# Nanobody design against TonB

The target was the energy transducer TonB from Capnocytophaga.

Target sequence: MKKYILILLTLLFVGFSYAQTEDKKEKTLEELIPPQFKECENINIPENKRFVCFKERLDKHVRDTFKYPEKAIKKKIVGRVDITFCINTDGTITTISVKAPHKLLENEAKRIIESLPTLIPAKDKDGKPTEVAITYPINFYLL

Starting nanobody, numbered sequentially along the chain: DVQLVESGGGLVQPGGSLRLSCAASESIISKNIMAWYRQGPGEQRELVAVILRSGSTEYADSVKGRFTISRDNAKNMVYLLMSNLRPEDTAVYYCNRVGAEPWGQGTQVTVSS

Folding the sequences together gives this model.
């Protein structure tokens, strides 16, 4: 049975959020092995939980590298940024699009994502590395 | 000196269809992640659809199921087939290689009754 992996990523912070549900079960024509952080490769993780490890490490990277731009703090610039990026066949990252309310937030979101370590790329049904695109939300709120 | 020229826009009624074309001056389509973007009045340019070098495609949620990106590498063309158009699809549509500047002139799509 072939399964599509539908990755719906959302961050629930104060203010704006999108709820995600994993309601795709079944109608799948092709299955990809999802991309991985190297830390997720050597853990005894069931195949169906590999995405959970990937998402948790991606969330951790964003938290660990996040720095609210000082000019954005001074101008009280806030909002949601949606960044779409490709994980290339060699595991490197290419930024595709950044939808942001302000350039200062766009630049920070891009910096965060482009500072990701080289990942283990996704693989197609034949085990060959393939490209995937991911849209990731980053919320900028002042508390 | 790579040029990308968008065409195929116009005025269309809600529910209608259009096919946008993007002509490249050189053989670069298969070597780049290509995308369609749009910019409505007073809005930021936003991603509409992307086609990866592998040929895999992704879409903005607002157009998923209605729009289709495709390419013809031999003709150096990228296309956007837009179906079931809505007034909120009104924008200037741009084609570009991801990460590249400058932008072309774009092609206007207006959806109005």
């Amino acid at each position: 049975m072939k399964k599509y992996i539908l990755i719906l990523l959302t961050l629930l912070f104060v203010g704006f959020s999108y709820a995600q549900t994993e309601d795709k079960k079944e109608k799948t024509l092709e299955e990809l092995i999802p991309p991985q952080f190297k830390e997720c490769e050597n853990i005894n993780i069931p195949e169906n939980k590999r995405f959970v490890c990937f998402k948790e490490r991606l969330d951790k990277h964003v938290r660990d590298t996040f720095k609210y731009p000082e000019k954005a703090i001074k101008k009280k610039i806030v909002g949601r940024v949606d960044i779409t990026f490709c994980i290339n066949t060699d595991g490197t990252i290419t930024t595709i699009s950044v939808k942001a309310p302000h350039k200062l937030l766009e630049n920070e979101a891009k910096r965060i994502i482009e500072s990701l370590p080289t990942l283990i790329p996704a693989k197609d049904k034949d085990g060959k590395p393939t490209e995937v695109a991911i849209t990731y939300p980053i919320n900028f709120y002042l508390l | 000196d790579v040029q990308l020229v968008e065409s195929g826009g116009g005025l269309v009624q809600p529910g209608g269809s259009l096919r946008l074309s993007c002509a490249a001056s050189e053989s670069i389509i298969s070597k780049n992640i290509m995308a369609w973007y749009r910019q409505g009045p007073g809005e930021q340019r936003e991603l509409v659809a992307v086609i990866l070098r592998s040929g895999s495609t992704e879409y903005a949620d607002s157009v998923k199921g209605r729009f289709t990106i495709s390419r013809d590498n031999a003709k150096n063309m990228v296309y956007l087939l837009m179906s079931n158009l809505r007034p909120e699809d009104t924008a200037v549509y741009y084609c570009n290689r991801v990460g590249a500047e400058p932008w072309g002139q774009g092609t206007q799509v207006t959806v109005s009754s």

All the structures and outcomes here were computed, and none has been checked by experiment.

## R53Y

The first round made the change R53Y in the nanobody's CDR2 loop, and predicted affinity fell sharply. Arg53 had formed a hydrogen bond to the target's Asn88 and had lain against the target's Glu131, holding it by a salt bridge and a backbone hydrogen bond. With tyrosine, the nanobody could not be placed reliably. A neutral ring cannot pair with a carboxylate as arginine does, which may explain the loss. The starting sequence remained the working design.

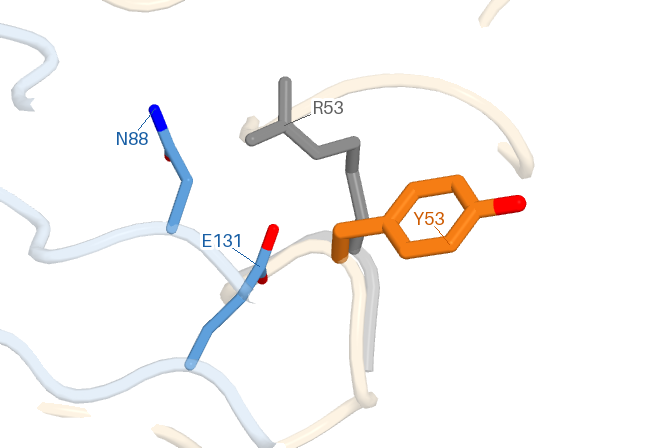
R53Y is laid onto the earlier pose near target Asn88 and Glu131, with the old side chain gray, the new one orange and target residues blue. Dashes in these pictures mark polar contacts in a single prediction; the description keeps to bonds found in a majority of the models.

## S54A

Next door in CDR2, S54A was predicted to be tolerated, with no real gain or loss. Ser54 had made a backbone hydrogen bond to the target's Glu131, whereas alanine only grazed that residue. The serine hydroxyl seemed dispensable, but the change was not kept.

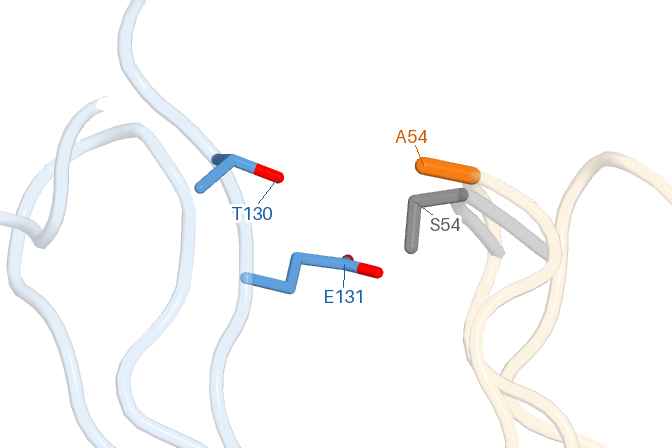
S54A is shown with target Thr130 and Glu131.

## S54L

With S54L at the same position, the modelled interaction got stronger. Leucine preserved the backbone hydrogen bond to Glu131 and also rested against the target's Thr130 and Glu131, while the pose shifted. Its longer nonpolar side chain probably covered surface that serine and alanine were too short to reach. Leu54 entered the working design.

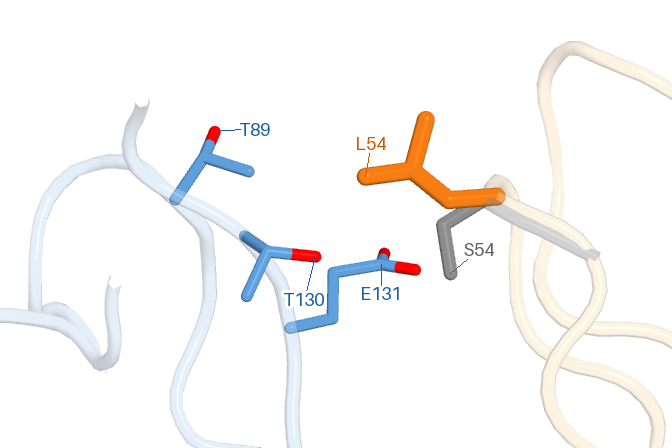
S54L is shown with target Thr89, Thr130 and Glu131.

## I33W and R53S

This round paired I33W in CDR1 with R53S in CDR2, and the variant came out far behind in the prediction. Ile33 had sat against the target's Cys86 and Thr94, while Arg53 had bonded to Asn88 and Glu131. The variant had no dependable pose. Tryptophan may have been too bulky, and serine lacks arginine's reach and charge, but their effects could not be separated. Both were dropped.

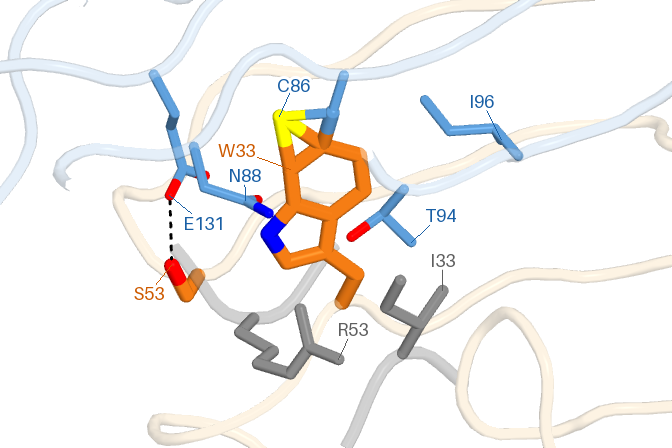
I33W and R53S are shown with target Cys86, Asn88, Thr94, Ile96 and Glu131.

## R53T and L54S

Together, the CDR2 changes R53T and L54S were predicted to diminish binding greatly. Arg53's links to Asn88 and Glu131 and Leu54's contact with Thr130 and Glu131 gave way to an uncertain placement. Restoring Ser54 made this simply the starting nanobody with threonine at 53, which pointed to the missing arginine as the main cause. The working design stood.

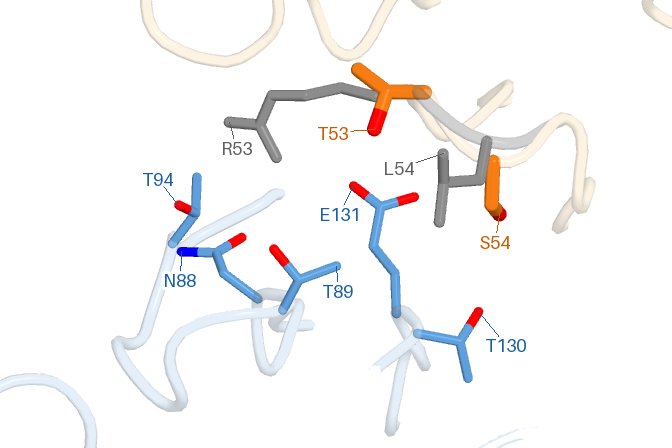
R53T and L54S are laid onto the earlier pose near target Asn88, Thr130 and Glu131.

## L52I

L52I, also in CDR2, was predicted to be severely damaging. Leu52 had nestled against the target's Cys86, Glu131 and Val132, but with isoleucine no trustworthy pose emerged. These side chains are equally large and similarly hydrophobic, so shape was the likely issue: isoleucine branches closer to the backbone and may not have fitted the same space. Leucine stayed.

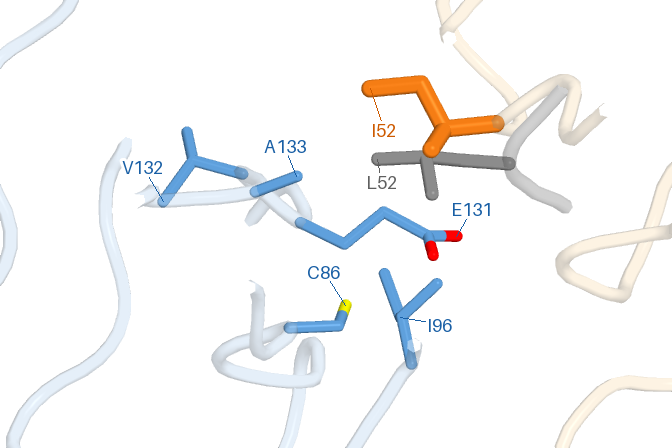
L52I is shown with target Cys86, Ile96, Glu131, Val132 and Ala133.

## S56N

Further along CDR2, S56N was predicted to boost binding. Ser56 had made no lasting contact, whereas asparagine formed hydrogen bonds to the target's Thr130 and to the backbone of Glu131. Its longer amide side chain, both a donor and an acceptor, apparently suited this polar edge of the site.

The pose shifted too. In the nanobody's framework, Glu46 regained a salt bridge with the target's Lys99 and Leu47 met the target's Thr84, while Glu58 in CDR2 settled against the target's Ala133. The benefit may therefore have been spread across the interface. Asn56 joined Leu54 in the working design.

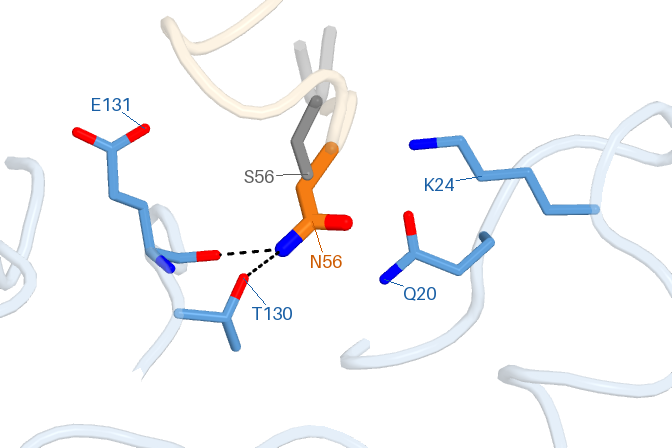
S56N is shown with target Gln20, Lys24, Thr130 and Glu131.

## R53L and E58G

When R53L and E58G were combined in CDR2, the modelled interaction became much weaker. In a shifted pose, Leu53 retained the backbone hydrogen bond to Glu131 but lost arginine's salt bridge, its packing and its bond to Asn88. Glycine, having no side chain, gave up Glu58's contact with Ala133. Either loss could have mattered, and neither change was kept.

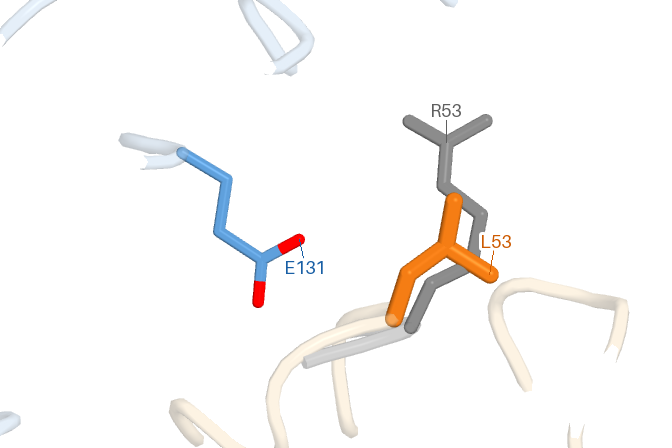
R53L is shown near target Glu131, with the old binder laid onto the new pose.

## L52R and L54F

The CDR2 pair L52R and L54F brought a steep decrease in predicted affinity. Leu52 had fitted against Cys86, Glu131 and Val132, and Leu54 against Thr130 and Glu131, but the variant's position was left unresolved. A charge at the largely nonpolar site around 52 could have been costly, as could a rigid ring at 54. Both leucines were retained.

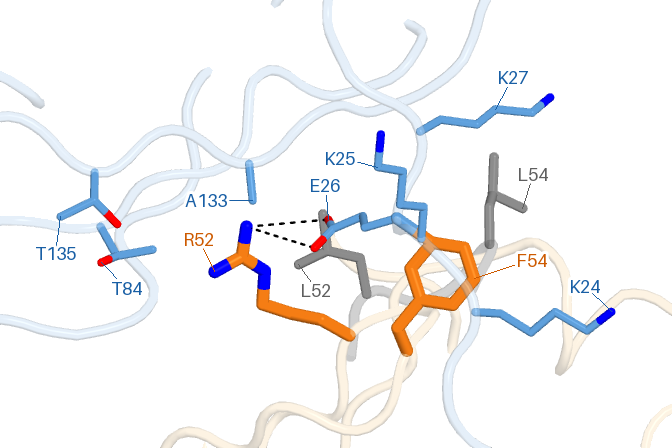
L52R and L54F are shown with target residues including Lys24, Thr84, Ala133 and Thr135.

## T57P

T57P in CDR2 came out behind in the prediction. Threonine and proline alike only brushed the target's Gln20, so the local contacts did not explain the result. Elsewhere, Arg53 lost its packing against Glu131. Proline restricts the backbone and may have disturbed the loop that presents the arginine. The working design kept Thr57.

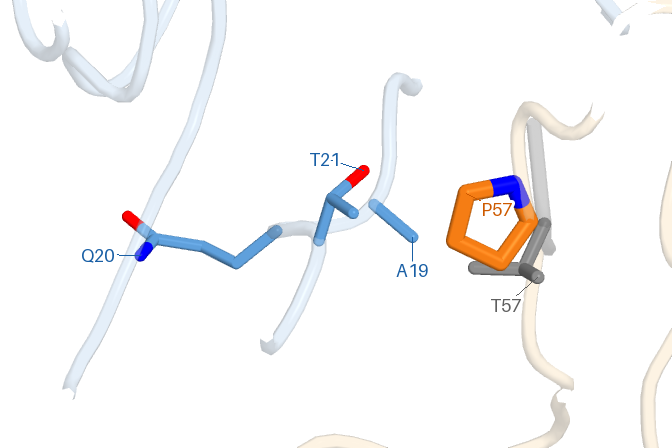
T57P is shown with target Ala19, Gln20 and Thr21.

## I33Q and E58R

Combining I33Q in CDR1 with E58R in CDR2 was predicted to be highly damaging. Ile33 had touched Cys86 and Glu58 had touched Ala133, whereas the variant found no convincing placement. Glutamine made a nonpolar contact polar, and arginine reversed a charge while adding length. Either might have been responsible, and both were set aside.

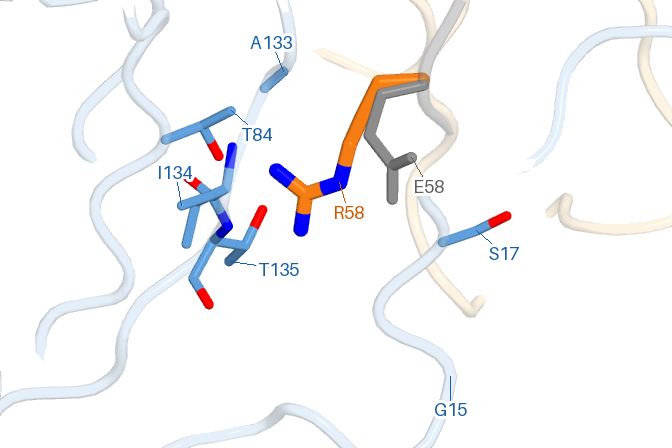
E58R is laid onto the earlier pose near target Thr84, Ala133, Ile134 and Thr135.

## I33D and Y59P

With I33D in CDR1 and Y59P in CDR2, predicted affinity dropped a long way. Ile33's contact with Cys86 disappeared, and the aspartate lay near the target's Glu131, where the negative charges would be expected to repel. Neither tyrosine nor proline at 59 held a steady contact, though proline could have strained the backbone. The pose moved, and Arg53 again lost its packing against Glu131. The pair was discarded.

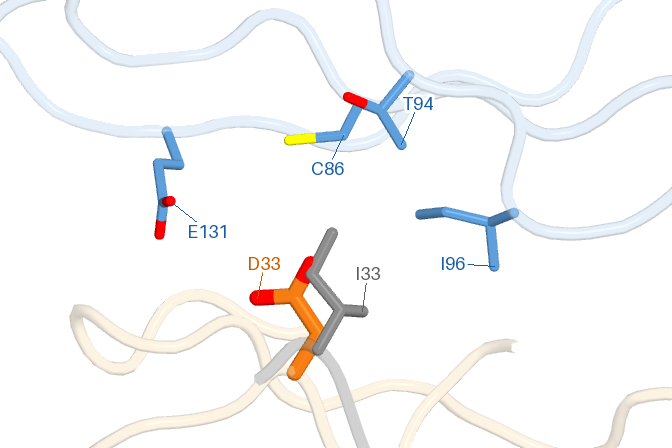
I33D is shown with target Cys86, Thr94, Ile96 and Glu131.

## R53K and G55W

R53K and G55W, both in CDR2, left the modelled interaction far weaker. Arg53 had engaged Asn88 and Glu131, Gly55 had made no consistent contact, and the variant could not be positioned with confidence. Lysine keeps the charge but lacks arginine's flat, hydrogen-bonding guanidinium group, while tryptophan may have upset a turn that needed glycine. This round thus left open whether lysine alone would serve, and neither change was adopted.

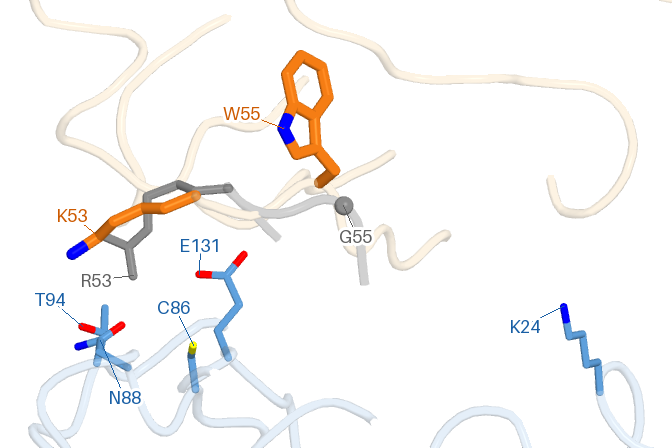
R53K and G55W are shown with target residues including Cys86, Asn88 and Glu131.

## R53N

On its own, R53N in CDR2 was predicted to diminish binding markedly. Of arginine's contacts, asparagine kept only the backbone hydrogen bond to Glu131. As the pose shifted, the nanobody's Glu46 lost its salt bridge with Lys99, and its Leu47 left the target's Thr84 and Ile96. A short, neutral amide apparently could not replace an arginine that helped orient the whole nanobody. Arg53 stayed.

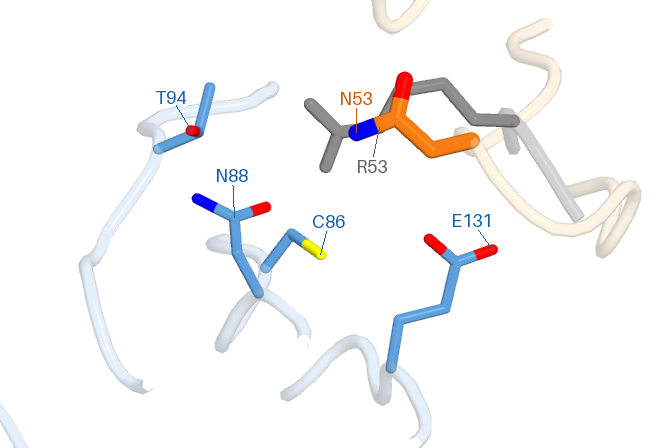
R53N is shown with target Cys86, Asn88, Thr94 and Glu131.

## E58L and Y59T

The CDR2 changes E58L and Y59T were together predicted to be advantageous. Glu58 had reached only Ala133, whereas leucine lay against both Ala133 and Ile134, nonpolar target residues that plausibly suited it better than a carboxylate. Thr59, like the tyrosine before it, had no stable contact. The pose shifted, and the nanobody's Ile33 picked up the target's Ile96. The new packing offered an explanation, but neither change was tried alone, so the credit belonged to the pair. Both were carried forward.

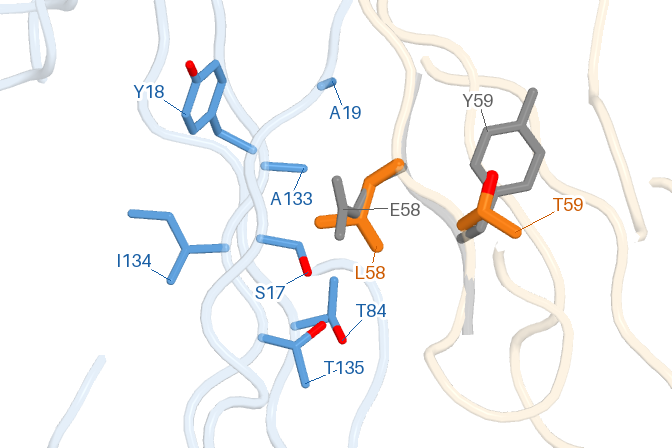
E58L and Y59T are shown with target residues including Thr84, Ala133, Ile134 and Thr135.

## The resulting design

The best design overall carried S54L, S56N, E58L and Y59T. It came out far ahead of the starting nanobody in the prediction, with a confidently modelled interface.

Final sequence: DVQLVESGGGLVQPGGSLRLSCAASESIISKNIMAWYRQGPGEQRELVAVILRLGNTLTADSVKGRFTISRDNAKNMVYLLMSNLRPEDTAVYYCNRVGAEPWGQGTQVTVSS

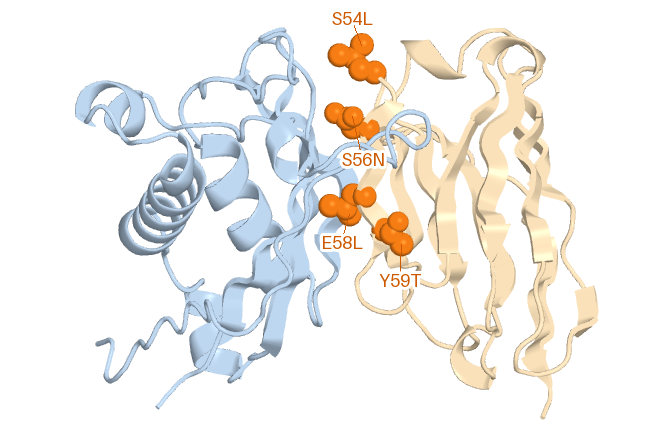
The whole final complex is shown with the target pale blue, the binder pale orange and the side chains that differ from the start as orange spheres.

## What this target wanted from a binder

The predictions favored a CDR2 built around the target's Glu131. That meant arginine at binder position 53 to engage Glu131 and Asn88, leucine at 52 to fit against Cys86 and Val132, leucine at 54 to cover Glu131, and asparagine at 56 to bond with Thr130 and the adjoining backbone.

They also favored nonpolar side chains over the target's strands. Leu58, introduced with Thr59, covered Ala133 and Ile134, while the binder's Ile33, Leu47, Val50 and Val98 gathered around Ile96. In the framework, Glu46 paired with the target's Lys99 and Gln44 bonded to the backbone of its Ala100, though neither was varied.

The predictions argued against replacing Arg53, against isoleucine at 52 and against proline at 57. Bulky, polar or acidic residues at 33 also looked best avoided, especially a negative charge near Glu131, although that evidence came only from paired changes.